Student: A tryptophan sits on a loop at this site on the target, a bacterial SnoaL-like domain-containing protein.

The target sequence is: MSELPSSGAGRDDATRKKIHAAVASRNLASVANNTKWDELISHFRQLEGWRPSYRSKWVTGYISEWDVEWFYHLPFPFAGVEWFDIGLWEAAPSQGTLLARTTIDHTEEISKVIAHIGFEFEVRADVLRIWGYLPKSYEDFPPA

The starting minibinder is: GAREIIKRRYGKDLKEMKKLEKKYTPEELAKHPEYNRLYQKVFAAARFAGLSMEDLDELIKEV

Folding the sequences together gives this model.
Amino acid sequence: MSELPSSGAGRDDATRKKIHAAVASRNLASVANNTKWDELISHFRQLEGWRPSYRSKWVTGYISEWDVEWFYHLPFPFAGVEWFDIGLWEAAPSQGTLLARTTIDHTEEISKVIAHIGFEFEVRADVLRIWGYLPKSYEDFPPA
Amino acid sequence: GAREIIKRRYGKDLKEMKKLEKKYTPEELAKHPEYNRLYQKVFAAARFAGLSMEDLDELIKEV
Repeated sequence: MSELPSSGAGRDDATRKKIHAAVASRNLASVANNTKWDELISHFRQLEGWRPSYRSKWVTGYISEWDVEWFYHLPFPFAGVEWFDIGLWEAAPSQGTLLARTTIDHTEEISKVIAHIGFEFEVRADVLRIWGYLPKSYEDFPPA
Repeated sequence: GAREIIKRRYGKDLKEMKKLEKKYTPEELAKHPEYNRLYQKVFAAARFAGLSMEDLDELIKEV
């Protein structure tokens, strides 16, 4: 089995230079590191069943689509991540004659994990935002 | 609006879900790993855009 990528994967010279340039030009200050990102990745990879959705904004301006694949689709290298959003609600299949899904709110459990790792983060509605850099951007974040 | 954004950005995922809905009963879909993965993915986007699960279920049928 091939090694799964870690938070530093995909750091070629061109990517590193783009990240450095964006960080410098925007006067950003890092508040996360690869250790914290690797703890996040490891935690959610280990889950069985449901894993939360996520999306990210890169320091270069790109905002990803939402995804649920925690092995190869993550925003590597994480040094480029300005903020990382986690979707807190699960659309769980129901049982019985009604087949409508039900909502399960994972805010408490996920917030405890994120706080334990030591990220700068905030919860609004069904979204938890982790900041990789300061100043904290509230772009495209649900209202308080 | 929000429905059009979701159809444009997640159209491939919605079409795959529709294919699975044609092949399997609702009980089978509830246990189908790929269907559930796709549903969770598009649900995050739909919720963020202000759509309900009912809206999402309608979008899957529309594609």

How does the binder meet that tryptophan?

Tutor: Binder helix 3 lies against it, target W66, and also reaches target W89 and A91 on a strand. All structures and effects here come from computation, not experiment. Each design is compared with the reference, the best so far, initially the starting binder.

Student: What does A30V/K41H/F43L/M53A do to the binder?

Tutor: On helix 3, K41 contacts target D67 and V68, and F43 target W89 and A91. A30 on helix 2 grazes target P93, and M53 on helix 4 meets target R101 and T102. Computed binding goes down sharply, and no reliable pose emerges. Shrinking F43 and M53 may remove useful packing, but the edits cannot be separated.

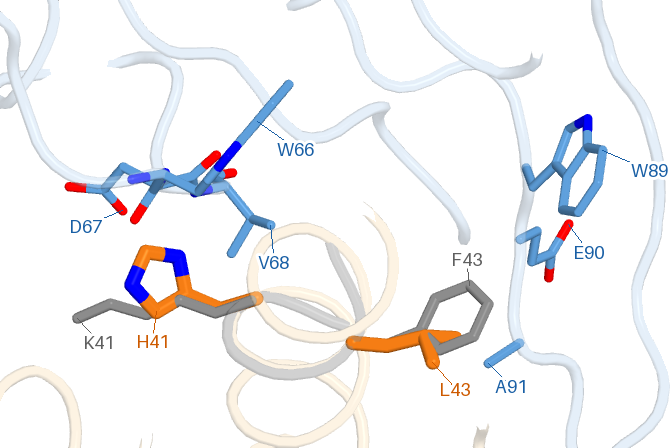
K41H/F43L is overlaid on the reference pose near target D67, V68, W89 and A91, with old side chains gray, new ones orange and target residues blue. In every panel, a dashed line is a polar contact in that particular model; the description keeps to bonds found in a majority of the models.

Student: And R9K/N36V/Y39F/F48L?

Tutor: R9 on helix 1 forms a salt bridge with target E65. On helix 3, N36 hydrogen-bonds to target R101, Y39 rests on target A91 and R101, and F48 nestles among target R55, W66, V127, D140 and P142. Computed binding drops steeply, leaving the placement uncertain. Valine's side chain cannot make asparagine's hydrogen bond, which is one possible cause.

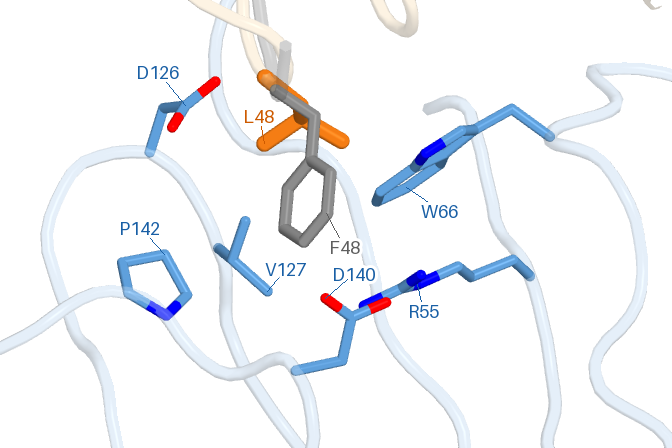
F48L is overlaid on the reference pose near target R55, W66, V127 and P142.

Student: What about R9V/Q40N?

Tutor: R9 has that salt bridge. Q40 on helix 3 lies against target W50 and A91, hydrogen-bonding to the former and to the latter's backbone. Computed binding goes up, and this becomes the reference. V9 still touches target E65, without the charge pairing. N40 loses the bond to target W50 but keeps the packing and backbone bond. Its shorter amide may let the binder settle closer, since binder A30 and M53 gain contacts with target P93 and T103, respectively, though either edit could be responsible.

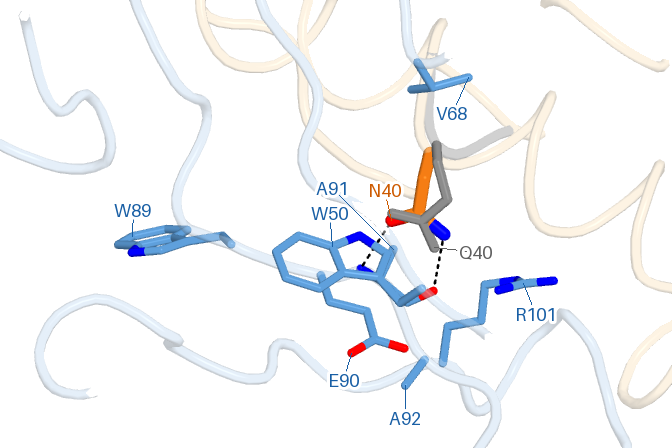
Q40N is shown with target W50, W89 and A91.

Student: How does Y10L/E21V/E27T/Y39W fare?

Tutor: On helix 1, Y10 hydrogen-bonds to the backbone of target W66, while E21 has no lasting partner. E27 on helix 2 brushes target G96, and Y39 meets target A91 and R101. Computed binding falls a long way, with no dependable pose. Leucine lacks tyrosine's bonding hydroxyl, and tryptophan may fit position 39 poorly.

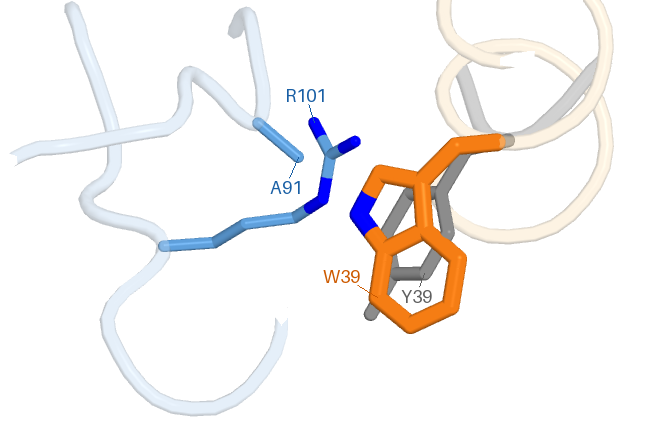
Y39W is overlaid on the reference pose beside target A91 and R101.

Student: What happens with E21F/R47K?

Tutor: E21 makes no regular contact, whereas R47 on helix 3 lies against target W89 and forms a salt bridge with target D126. Computed binding goes far down, and the new contacts are uncertain. Lysine keeps the charge but lacks arginine's flat end, which may suit the tryptophan ring. An exposed phenylalanine could also contribute.

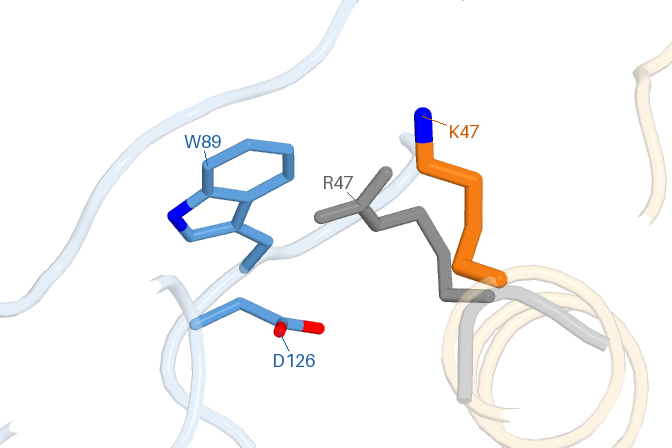
R47K is overlaid on the reference pose beside target W89 and D126.

Student: And N40F/R47I?

Tutor: N40 touches target W50 and bonds to the backbone of target A91; R47 engages target W89 and D126. There is a large fall in computed binding, without a trustworthy pose. Both polar side chains become hydrocarbons, probably sacrificing the hydrogen bond and the salt bridge.

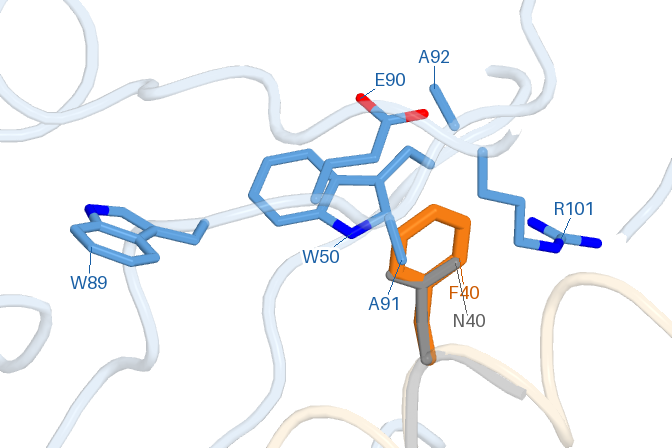
N40F is overlaid on the reference pose near target W50, W89 and A91.

Student: What does N40Q/A46S do?

Tutor: It restores glutamine beside target W50 and A91 and changes A46, a helix 3 residue without a steady partner. Computed binding goes down. Q40 keeps the backbone bond but loses its packing against target A91, binder M53 leaves target T103, and S46 picks up nothing. This suggests that the shorter amide fits better, although serine's effect is not isolated.

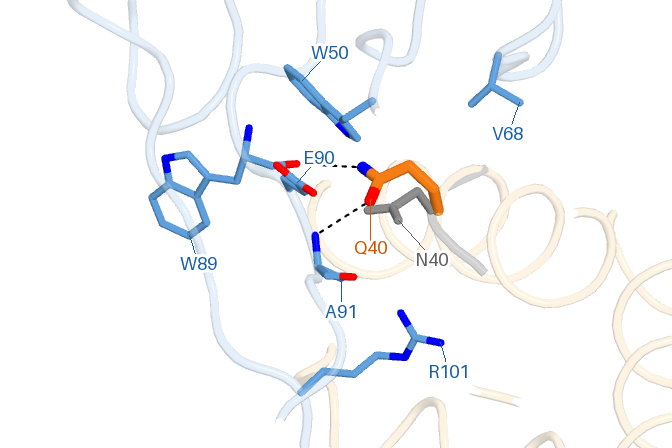
N40Q is shown with target W50, W89 and A91.

Student: How about E27D/N40L?

Tutor: E27 only skims target G96, while N40 sits against target W50 and A91. Computed binding goes down heavily, and the binder has no clear placement. Leucine is about asparagine's size but its side chain cannot hydrogen-bond, so size alone is probably insufficient here.

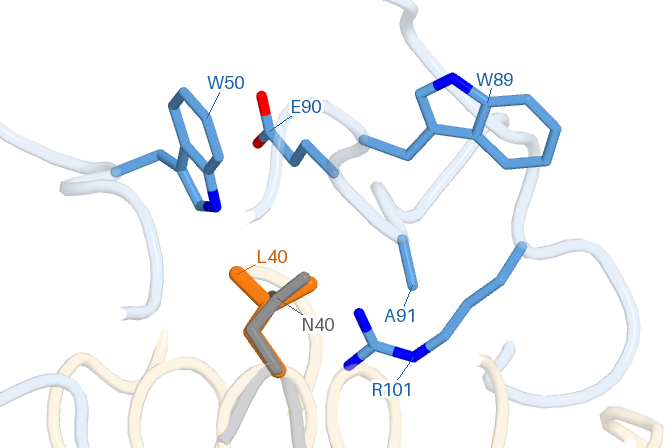
N40L is overlaid on the reference pose near target W50 and A91.

Student: What follows from A30V/A44G/F48L/M53L?

Tutor: A30 contacts target P93 and G96, and M53 target A91, R101 and T103. On helix 3, A44 and F48 both lean on target W66. Computed binding plunges, with no reliable structure to inspect. Glycine removes a methyl group and tends to weaken helices, while leucine may not reach far enough from position 48.

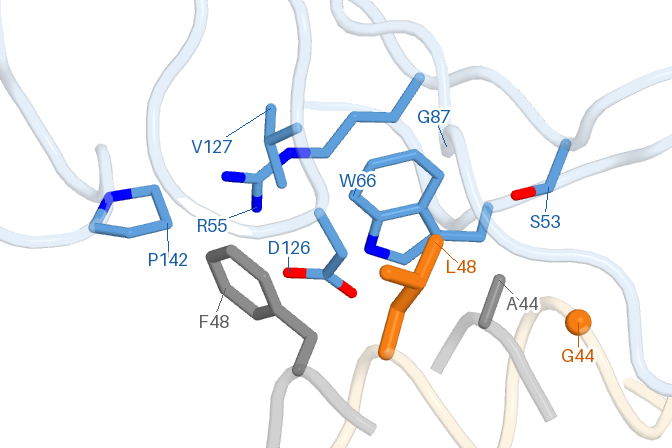
F48L/A44G is shown with target S53, W66, V127 and P142.

Student: And Y10M/R37K/Y39W/A44E?

Tutor: Y10 bonds to the backbone of target W66, and A44 touches the same residue. R37 on helix 3 meets target V68, and Y39 target A91 and R101. Computed binding ends up far lower, and the pose is unresolved. Burying glutamate's charge against tryptophan could be costly, as could replacing either tyrosine.

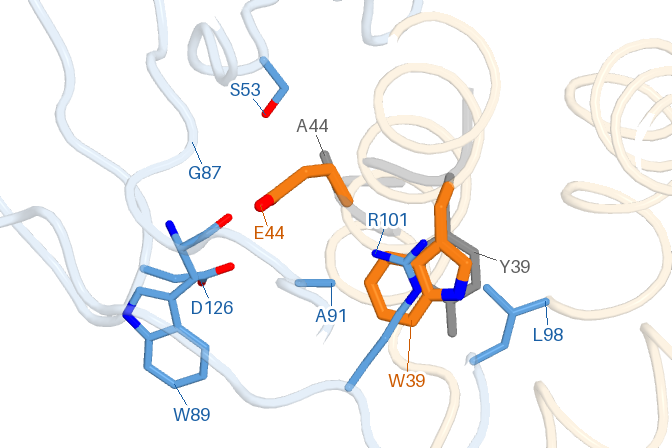
Y39W/A44E is overlaid on the reference pose near target S53, W89, A91 and R101.

Student: What about Y39T/F48V?

Tutor: Y39 covers target A91 and R101, and F48 reaches into the patch around target W66, V127 and P142. Computed binding goes down greatly, with no convincing pose. Both replacements are short and branch near the backbone, so they probably leave gaps and may strain helix 3.

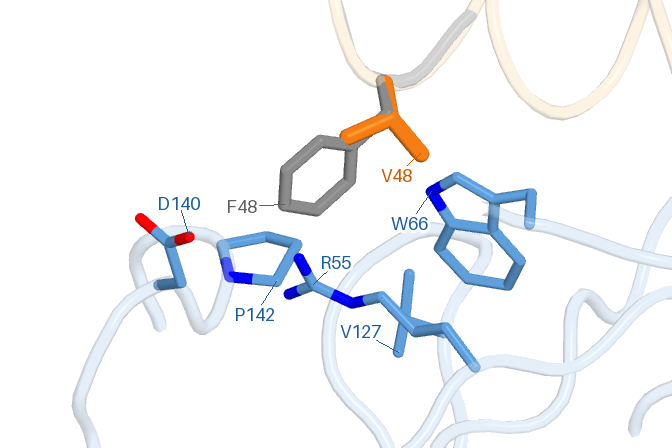
F48V is overlaid on the reference pose near target W66, V127 and P142.

Student: How does K41F/A45M compare?

Tutor: K41 lies along target D67 and V68, and A45, a helical turn away, touches target W66. Computed binding falls sharply. The new residues keep those partners, but elsewhere binder V9 loses target E65, binder Y10 loses its backbone bond to target W66, and binder F43 loses target W89. The extra bulk may wedge the surfaces apart.

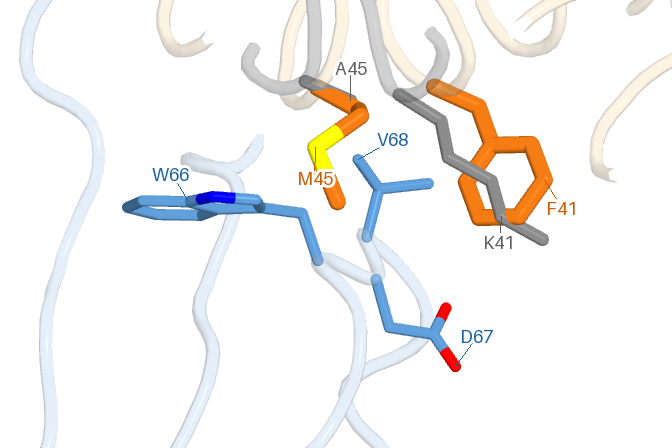
K41F/A45M is shown with target W66, D67 and V68.

Student: And P26V/F43W?

Tutor: P26 on helix 2 grazes target G96 and L98, while F43 rests on target W89 and A91. Computed binding is about unchanged, so the reference stays. V26 now sits against target L98, and W43 keeps only target A91. A gain and a loss may cancel.

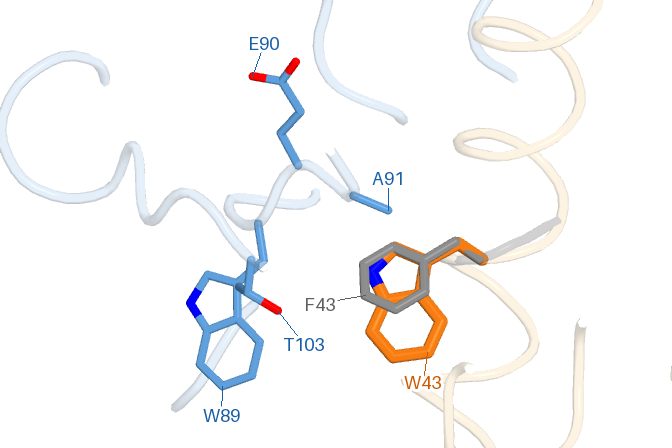
F43W is shown with target W89, A91 and T103.

Student: What does L29A/A44T do?

Tutor: L29 on helix 2 contacts target L98, and A44 target W66. Computed binding goes up, making this the reference. T44 keeps target W66 while also touching and hydrogen-bonding to target S53, which gains a bond to the backbone of binder N40 too. A29 has no steady contact, binder A30 loses target P93, and binder M53 loses target A91 and T103. The new hydrogen bonds plausibly outweigh those losses, though neither edit appears alone.

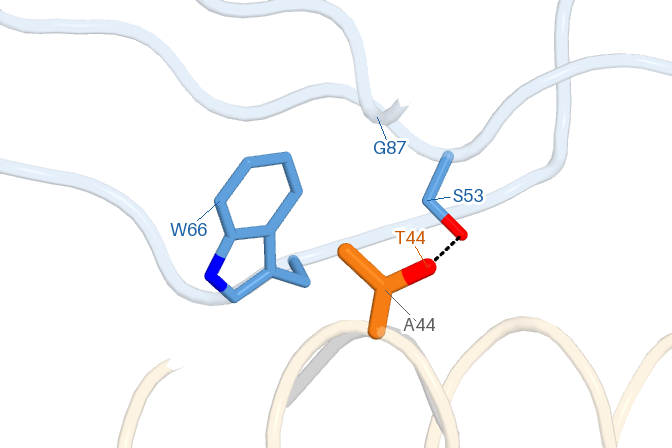
A44T is shown with target S53, W66 and G87.

Student: What about E21Q/D57N?

Tutor: E21 now brushes target L98, and D57 on helix 4 touches target L99. Computed binding holds roughly level, and neither edit is kept. Both amides lack steady contacts, while the backbone of binder A30 gains a hydrogen bond to target R101. Those leucine contacts may matter little, or the new bond may compensate.

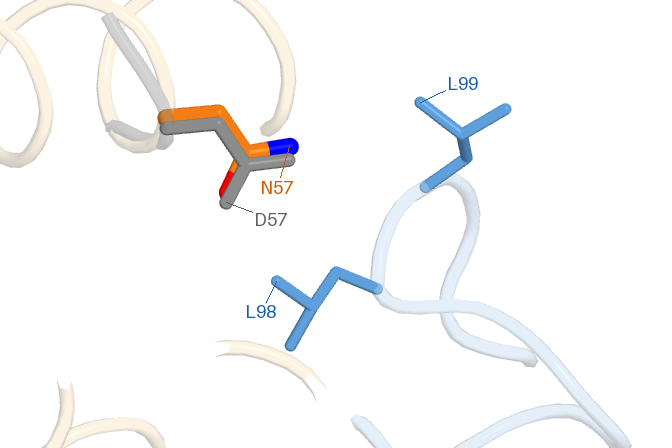
D57N is shown with target L98 and L99.

Student: And E21Q/A46S/F48M/A49E?

Tutor: E21 skims target L98, and A46 and A49 on helix 3 have no regular partners. F48 contacts target R55, W66, V127, D140 and P142. Computed binding rises, and this design becomes the reference. M48 keeps the nonpolar target W66, V127 and P142 but leaves the charged residues, and the other new side chains make no steady contact. Flexible, unbranched methionine may fit where leucine or valine would not. The contacts alone do not explain the gain, and any of the edits could contribute.

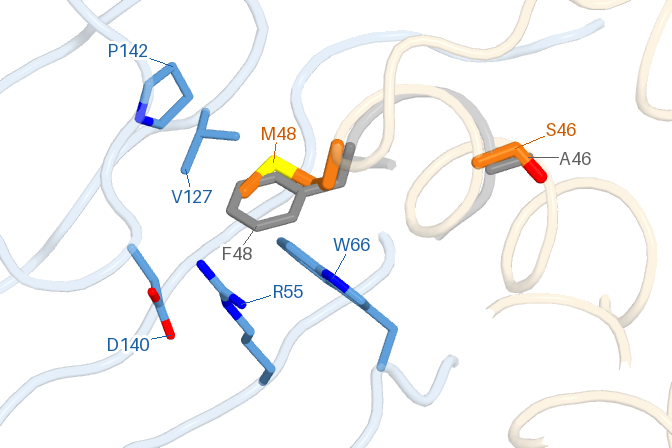
F48M/A46S is shown with target R55, W66, V127, D140 and P142.

Student: How does Y35P/Y39E fare?

Tutor: On helix 3, Y35 lightly touches target R101, and Y39 lies against target A91 and R101. Computed binding goes down steeply. E39 forms a salt bridge with target R101 but leaves target A91, and P35 has no steady partner. Binder N36 loses its bond to target R101, and binder N40 its contact with target W50. Proline may distort the helix, and a charge pair may not replace the ring's packing.

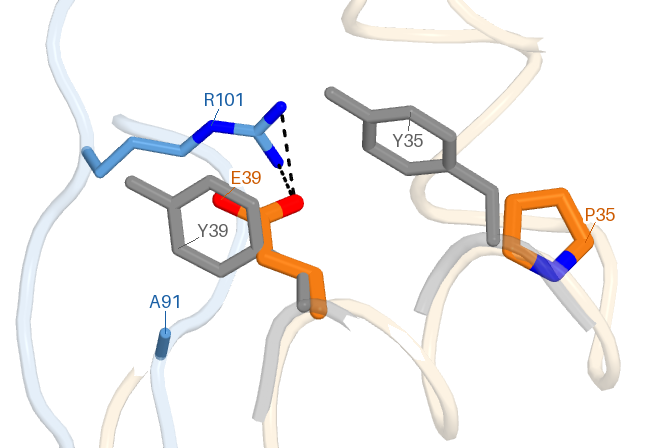
Y39E/Y35P is shown with target A91 and R101.

Student: Which design is best overall?

Tutor: The one carrying R9V/E21Q/L29A/Q40N/A44T/A46S/F48M/A49E. Its computed binding is far above the start's, and its interface is predicted with confidence.

Its sequence is: GAREIIKRVYGKDLKEMKKLQKKYTPEEAAKHPEYNRLYNKVFTASRMEGLSMEDLDELIKEV

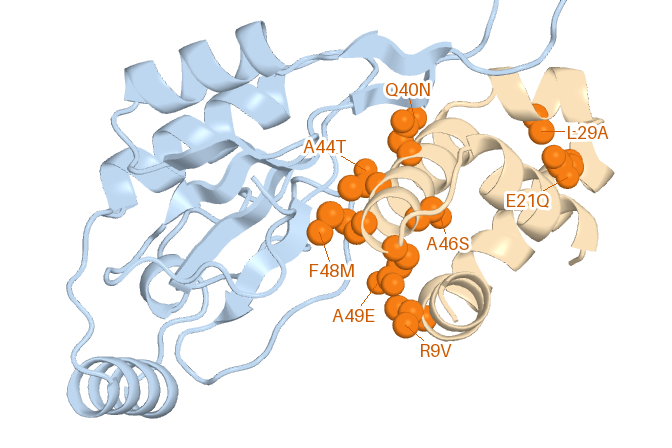
The whole final complex has the target in pale blue, the binder in pale orange and the side chains that differ from the start as orange spheres.

Student: What does this target want from a binder?

Tutor: The predictions favor an interface carried by helix 3, with compact polar residues at its center: asparagine at 40 for the backbone of target A91, and threonine at 44 for target S53 and W66. Around target W66, they favor a small residue at 45, methionine or phenylalanine at 48, and a hydrogen-bonding tyrosine at 10 on helix 1. They also favor keeping binder N36 and Y39 against target R101, binder K41 along target D67 and V68, and binder F43 and R47 against target W89, although tryptophan seems tolerated at 43.

They disfavor hydrocarbons at 40, glycine or glutamate at 44, added bulk at 41 and 45 together, short branched residues at 48, proline at 35, and replacing Y10, Y39 or R47. Because every design combines edits, each of these preferences remains an inference.